The starting design was a 119-residue nanobody (VHH), modelled with all three CDR loops against the helices and loops of a response regulator from Frisingicoccus sp. Every structure here was computed, and every change in binding was predicted rather than measured.

Target sequence, possibly a single domain of the protein: MKILHLEDDVFKRKKIERILCSAGADHSVWVKNLEDGIICIEEAQNKSEPYDLIISDMYYPLKDGGRETEAGTMLLSILKDKGIDTPVIICSSARLRIPEAYECLWYSENSNWDRQLESLLRKIQEK

Starting nanobody: QVQLQESGGGLVQSGGSLRLSCAASRNLDDIFKMGWYRQAPGNQRELVASIYILGQIKYVDSVKGRFTISRDIAENTVYLQMNSLNPEDTAVYYCKGTIIPDYREHDYWGKGTQVTVSS

Predicted complex (target, then binder):
């Protein structure tokens, strides 16, 4: 399973990475900003090797070194406009409901986001 | 809130050129997407060209190679250079700006500028 992960927080990235590895999804690509994410997605589309899943935070920079912004919403809008149907899981410390996303996970000690992610990975792999 | 003001429309002969301008009331670096749309009488409003905050550009097929969208960040202005115009390009041209203030797209439109191409 080919996964793209957009996340600028190193600790959150490492937690998610451990879950991906334990679920057998060891072909993940990590980027820290939207620009690099879009480049990766476009390259995969051009090679006819699209990502099977995208995991994204809501707030992260547009470009390397930039300030954090609502890049997750921009990602969803760009994918929609390009007709890219790759499922997007939004994993955010803000409790969100985003209809364009495949699923929203609340990244909090008060939630079971990690078990929810494991379940979603199994569900997507069985397709 | 975004206010948009188009200019540069007019009457031009077939094969001619026009440049449309869209002045925005806020910094273009804060606007996720700017676009040009057009509406001929009896038709639905259609996309012509758009430019995203990161610089990605999209054109509808019928204008590729003839029209060029660009922006001047310092002037808060987006342009549409229209070359090799034909009568089928006759329409009211609208500027659209999209921002994302609350995890949702919010669209803002200009009043439009008439472009008329005579044969």
């Amino acid at each position: 399973m080919k996964i793209l992960h957009l996340e600028d927080d190193v600790f959150k990235r490492k937690k998610i990475e451990r879950i991906l590895c334990s679920a057998g999804a060891d072909h993940s690509v990590w980027v820290k900003n939207l620009e690099d994410g879009i480049i990766c997605i476009e390259e995969a589309q051009n090679k006819s090797e699209p990502y099977d899943l995208i995991i994204s935070d809501m707030y992260y920079p547009l470009k390397d070194g930039g300030r954090e912004t609502e890049a997750g919403t921009m990602l969803l809008s760009i994918l929609k406009d390009k007709g890219i149907d790759t499922p997007v899981i939004i994993c955010s410390s803000a409790r969100l409901r985003i209809p364009e996303a495949y699923e929203c996970l609340w990244y909090s000690e008060n939630s079971n986001w990690d078990r929810q992610l494991e379940s979603l990975l199994r569900k997507i792999q069985e397709k | 809130q975004v206010q948009l003001q188009e200019s540069g429309g007019g009457l031009v002969q077939s094969g001619g050129s026009l440049r449309l301008s869209c002045a925005a009331s806020r910094n273009l670096d804060d606007i996720f997407k700017m676009g040009w749309y057009r509406q001929a009488p009896g038709n639905q409003r259609e996309l012509v060209a758009s430019i995203y905050i990161l610089g990605q550009i999209k054109y509808v097929d019928s204008v590729k190679g003839r029209f060029t969208i660009s922006r001047d960040i310092a002037e808060n202005t987006v342009y549409l250079q229209m070359n090799s115009l034909n009568p089928e390009d006759t329409a009211v041209y609208y500027c659209k700006g999209t921002i994302i203030p609350d995890y949702r797209e919010h669209d803002y439109w200009g009043k439009g500028t008439q472009v008329t191409v005579s044969s």

Numbering runs sequentially along each chain, not by an antibody scheme. The binder's F32, Y52 and I100 covered a target helix spanning T73 to D81. To one side, the binder's I53 and L54 lay against the target's L62, while in CDR3, Y103 settled among the target's M58, Y59, E70 and L96. Salt bridges joined binder D30, K33 and R104 to target R67, D81 and E100, respectively.

The first variant was F32L+Y52H+R104Y. F32 had rested on the target's M74, S77 and I78, Y52 on its I78 and D81, and R104 on its P99, while pairing with its E100. Predicted affinity was lower than for the starting design. No reliable pose emerged, so the cost could have come from a smaller nonpolar surface, the lost charge or both.

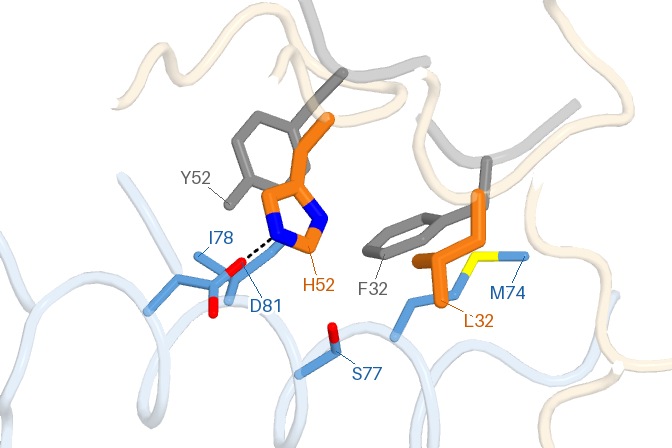
Y52H and F32L are shown by target M74, S77, I78 and D81, with old side chains gray, new ones orange and target residues blue. Each close-up shows one of several predicted models, with close polar atoms joined by dashes; some don't hold up in repeat predictions, and the text doesn't count them.

Y52F+L54M+R104I removed the Y52 hydroxyl at the target's D81, replaced the leucine lying against target L34, E35, L62 and K63, and took away the partner of target E100. Predicted affinity was far lower, and the binder could not be placed with confidence. Giving up a hydrogen bond and a salt bridge may have mattered, but no mutation was isolated.

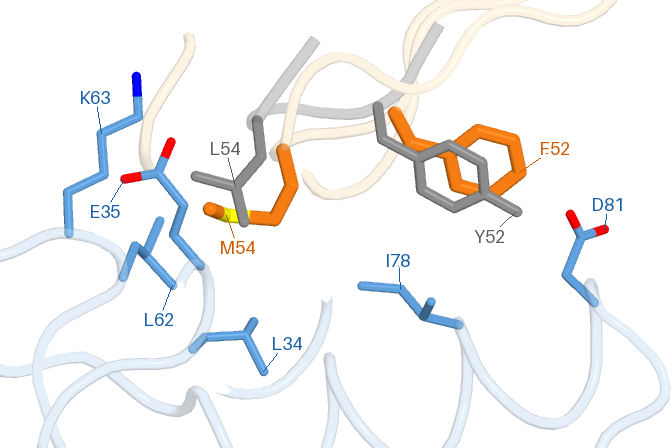
L54M and Y52F are shown with target L34, E35, L62, K63, I78 and D81.

In F32Y+K58G+I100L, the original F32 had covered target M74, S77 and I78, K58 had only grazed target D81, and I100 had sat on target T73 and M74. The result was a much lower predicted affinity. There was no dependable pose, though a new hydroxyl and different branching might have disturbed the fit around the target's M74.

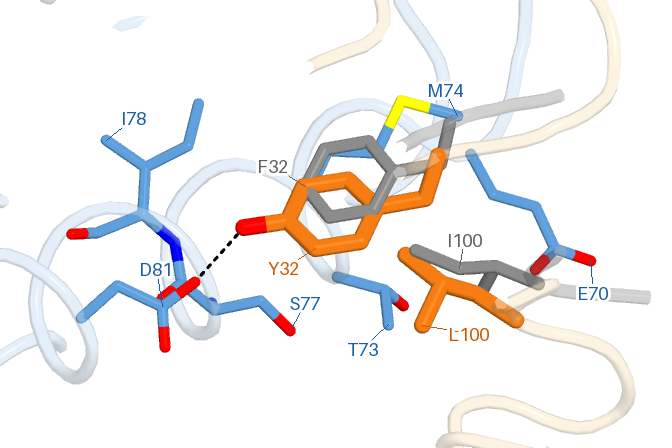
F32Y and I100L appear beside target E70, T73, M74, S77, I78 and D81.

D102N neutralized a binder aspartate at the fringe of the target's E70. Predicted affinity was essentially unchanged, and the starting design remained the best design so far. N102 made a backbone hydrogen bond to that glutamate, but neither this bond nor the removal of a like charge appeared to count for much.

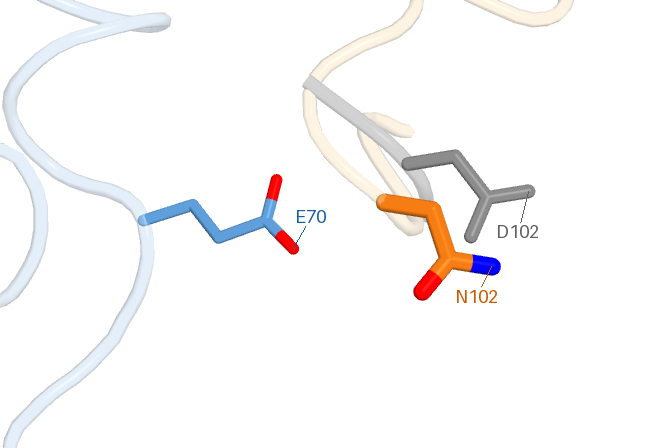
D102N is drawn next to target E70.

E105R reversed the charge of a CDR3 residue that had hydrogen-bonded to the target's S77. It lowered predicted affinity and left the pose uncertain. Glutamate can accept a hydrogen bond from serine, whereas the longer arginine side chain is a donor, so it probably could not fill the same role.

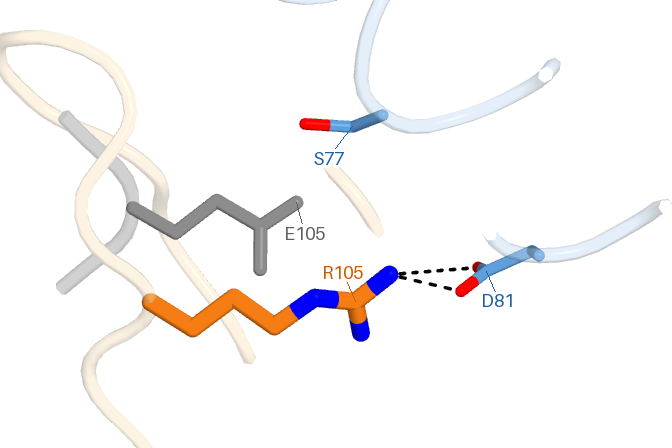
E105R is shown with target S77 and D81.

F32V+L54V+R104I put beta-branched residues where the binder had met the target's M74 to I78 stretch, its patch around L34 and L62, and its P99 and E100. Predicted affinity came out lower. No trustworthy pose was found; the short valines may have failed to reach their surfaces, although the lost salt bridge could also have contributed.

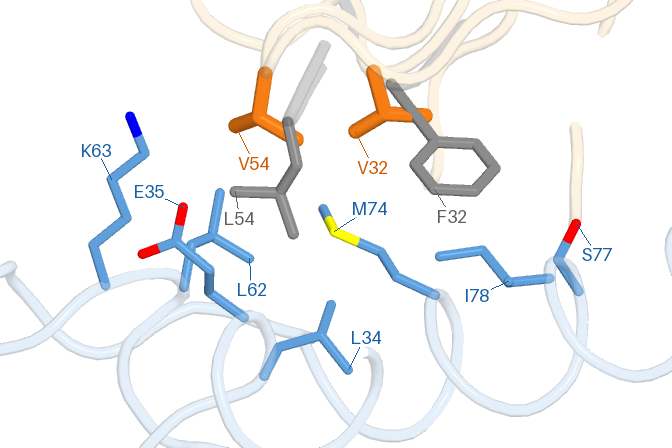
L54V and F32V are laid onto the earlier design's pose, with target L34, E35, L62, K63, M74, S77 and I78.

K33R+K58R+D102N changed both binder lysines near the target's D81, where K33 had formed a salt bridge and K58 a glancing contact, along with the aspartate near target E70. Predicted affinity was higher, and this became the best design so far. R33 kept the salt bridge and added a hydrogen bond to target S77, R58 bonded to the backbone of target D81, and N102 made its backbone bond to target E70. Since D102N alone had been neutral, the arginines were the likelier source of the gain, perhaps through their longer reach and additional hydrogen-bond donors. Their separate shares were unknown.

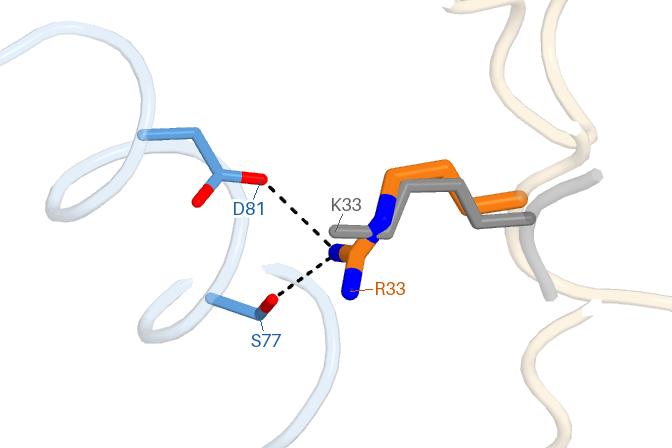
K33R appears with target S77 and D81.

On that new background, I100Y+P101S+N102D rewrote part of CDR3. I100 had lain on target T73 and M74, P101 had brushed target E70, and N102 had bonded to that same glutamate. Predicted affinity dropped sharply, and no convincing pose was obtained. Aspartate at binder position 102 had been tolerated earlier, which suggested the bulky tyrosine or the serine as the cause.

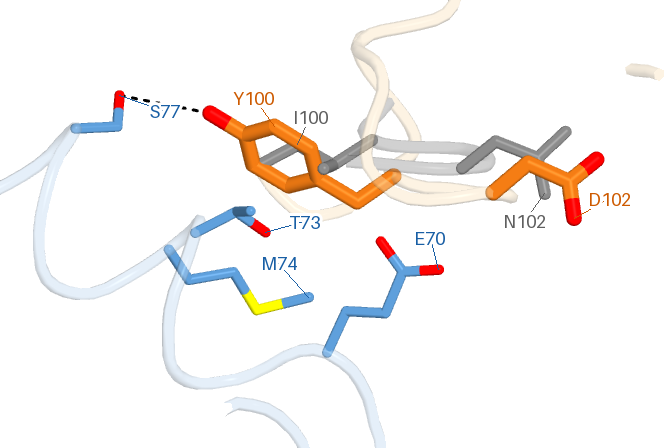
I100Y and N102D are shown against target E70, T73, M74 and S77.

Y52M replaced the CDR2 tyrosine that leaned on target I78 and D81 and hydrogen-bonded to the latter. This variant had lower predicted affinity than the best design so far. Methionine still touched both residues but made no hydrogen bond. Elsewhere, binder R33 lost its bond to target S77, and binder L54 came away from target L62. The tyrosine's ring and hydroxyl together probably helped to seat the neighbouring residues.

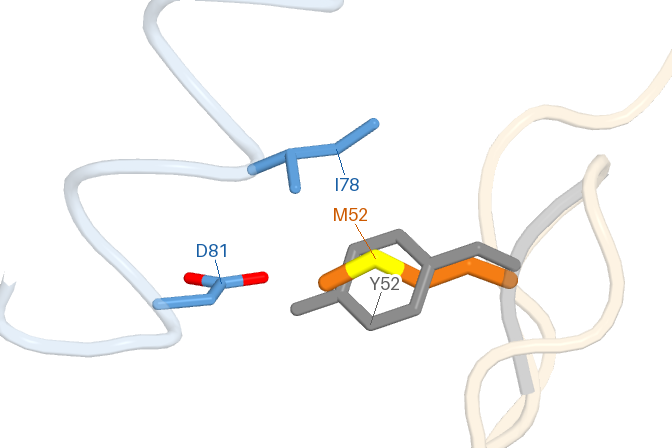
Y52M is drawn beside target I78 and D81.

P101E put a glutamate in place of the CDR3 proline that had only skimmed the target's E70. Predicted affinity was far higher, and the mutation was carried forward. E101 itself still made little contact with that residue, but binder I100 now reached it, while binder R33 lost its hydrogen bond to target S77. These contacts did not explain so large a gain, especially with a new acid near a target acid. Releasing proline's backbone constraint may have let the loop settle, although P101S had not rescued the earlier triple variant.

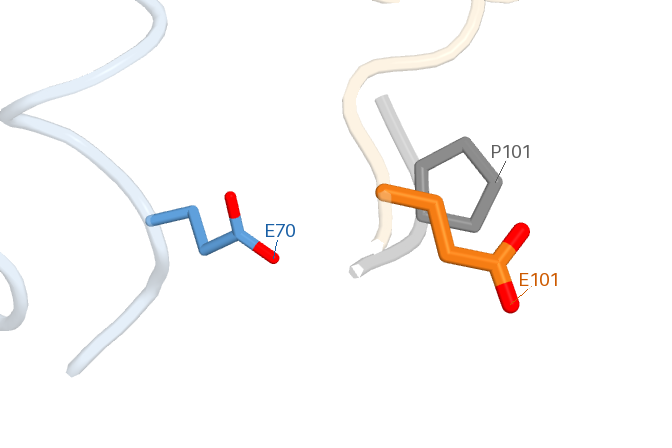
P101E is shown near target E70.

F32V shortened the CDR1 side chain lying across target M74, S77 and I78. Against the new best design so far, predicted affinity was lower. Valine kept target M74 and I78 but no longer reached S77, and binder N102 lost its backbone bond to target E70. Binder R33 gained a bond to target S77 and packing on D81, and binder Y52 met target K82. These adjustments apparently did not make up for the missing ring.

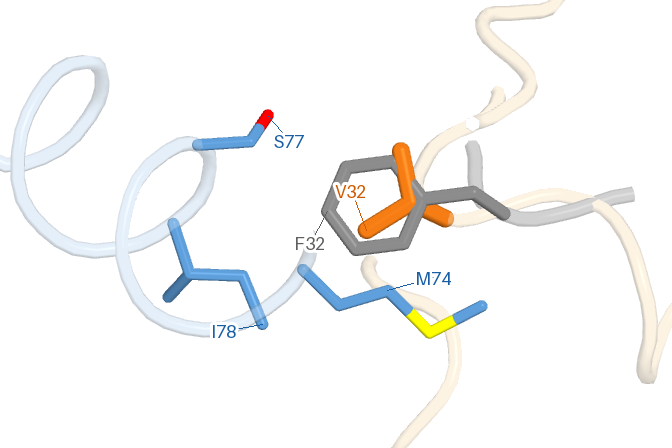
F32V appears with target M74, S77 and I78.

R33P+I53V+I100L altered the salt-bridge partner of target D81, the isoleucine on target L62, and the isoleucine on target E70, T73 and M74. A far lower predicted affinity followed, with no well-defined pose. Proline removes the charge and restricts the backbone, making it a plausible cause, but either isoleucine replacement could have added to the loss.

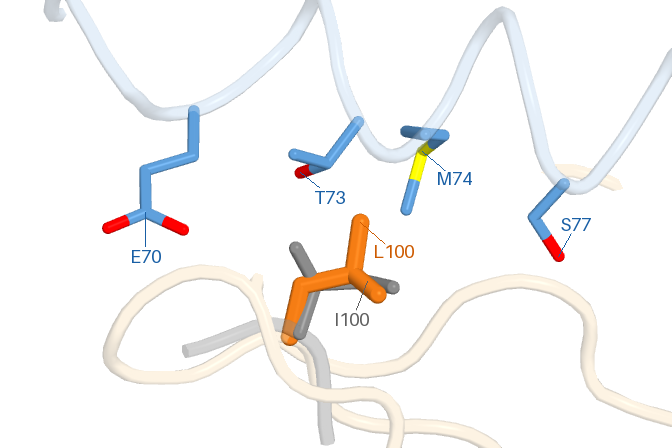
I100L is shown among target E70, T73, M74 and S77.

Y103P replaced a tyrosine that had nestled against target M58, Y59, E70, L96 and I98, with a hydrogen bond to Y59 and a backbone bond to E70. Predicted affinity fell steeply, and the complex could not be modelled reliably. Proline lacks the aromatic ring, the hydroxyl and the backbone NH, so it probably gave up both packing and hydrogen bonding, and may also have bent the loop.

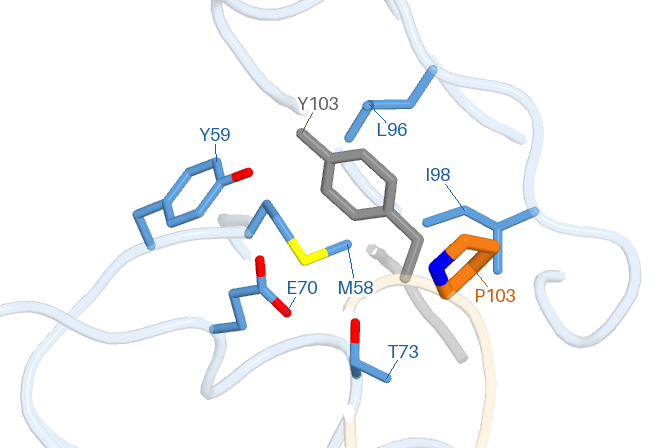
Y103P is drawn with target M58, Y59, E70, T73, L96 and I98.

F32M exchanged the ring on target M74, S77 and I78 for a flexible nonpolar chain. Predicted affinity was much lower. Methionine retained contact only with target M74. Taken with F32V, this suggested that the site favored phenylalanine's broad, rigid shape and that hydrophobicity alone was insufficient.

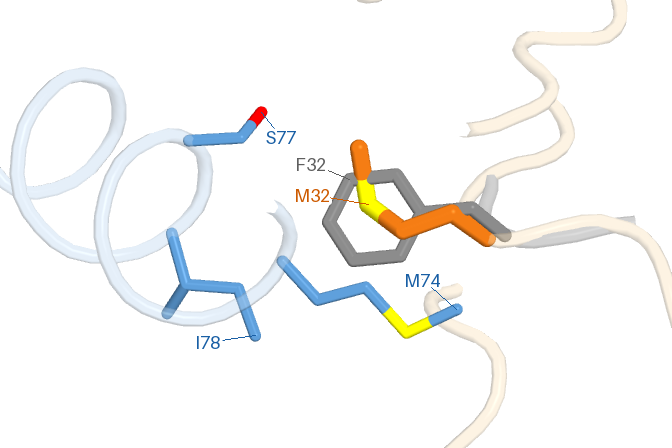
F32M is shown beside target M74, S77 and I78.

F32L+I100E+R104D changed that same phenylalanine, the isoleucine on target E70, T73 and M74, and an arginine that by then only grazed target E70 and T73. The combination gave far lower predicted affinity. Its pose was unresolved, but placing further acids near the target's E70 while removing nonpolar cover from its M74 was a likely burden.

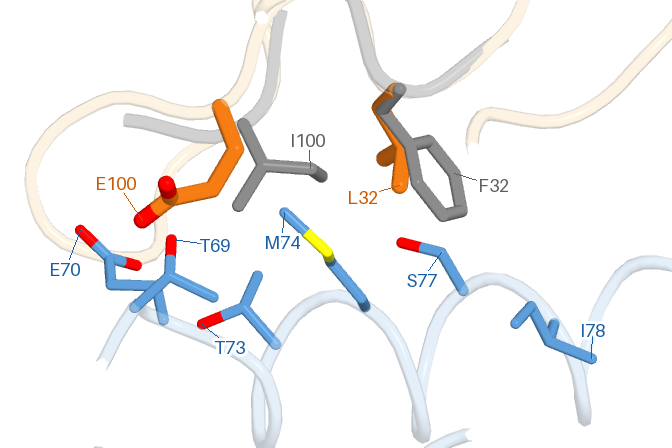
I100E and F32L are overlaid on the earlier design's pose, with target T69, E70, T73, M74, S77 and I78.

R33P+R58D+I100V replaced both arginines at the target's D81, where R33 had formed a salt bridge and R58 a packing contact, and trimmed the isoleucine on target E70, T73 and M74. Predicted affinity was far lower, with no credible pose. Turning the binder's charge beside target D81 from positive to negative may have caused repulsion, though the effects of the proline and the smaller valine could not be separated from it.

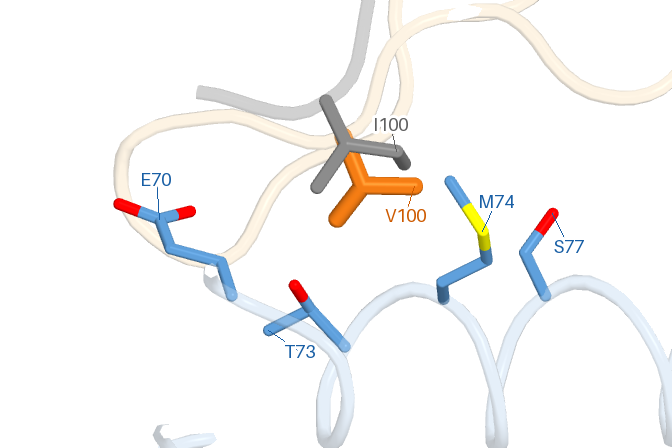
I100V appears with target E70, T73, M74 and S77.

The best design overall was K33R+K58R+P101E+D102N, with a confidently modelled interface and far higher predicted affinity than the starting design.

Final nanobody: QVQLQESGGGLVQSGGSLRLSCAASRNLDDIFRMGWYRQAPGNQRELVASIYILGQIRYVDSVKGRFTISRDIAENTVYLQMNSLNPEDTAVYYCKGTIIENYREHDYWGKGTQVTVSS

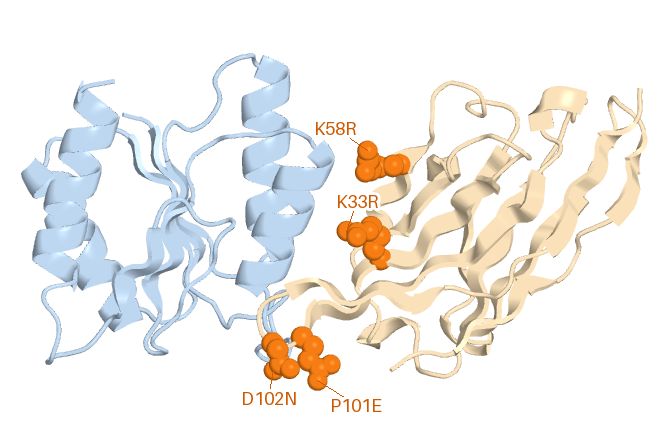
The whole final complex is shown with the target pale blue, the binder pale orange and the side chains that differ from the start as orange spheres.

For this target, the predictions favored aromatic residues at the core of the binder's interface: F32 across target M74, S77 and I78, Y52 on target I78 with a hydrogen bond to D81, and Y103 in the patch around target M58, Y59 and L96. Single replacements of each lowered predicted affinity. The binder's I53, L54 and I100 supplied aliphatic packing, but were changed only in combinations, so the case for those exact side chains was weaker.

Around that core, the predictions favored arginines at binder positions 33 and 58 facing target D81, introduced together with N102, and glutamate over arginine at 105 for target S77, despite the like charge of D81 nearby. Glutamate in place of proline at binder 101 gave the clearest single gain, probably indirectly. They disfavored smaller or more flexible substitutes for the aromatics, proline at binder 103, and combinations that removed positive charge beside target D81 or reshaped the binder's I100.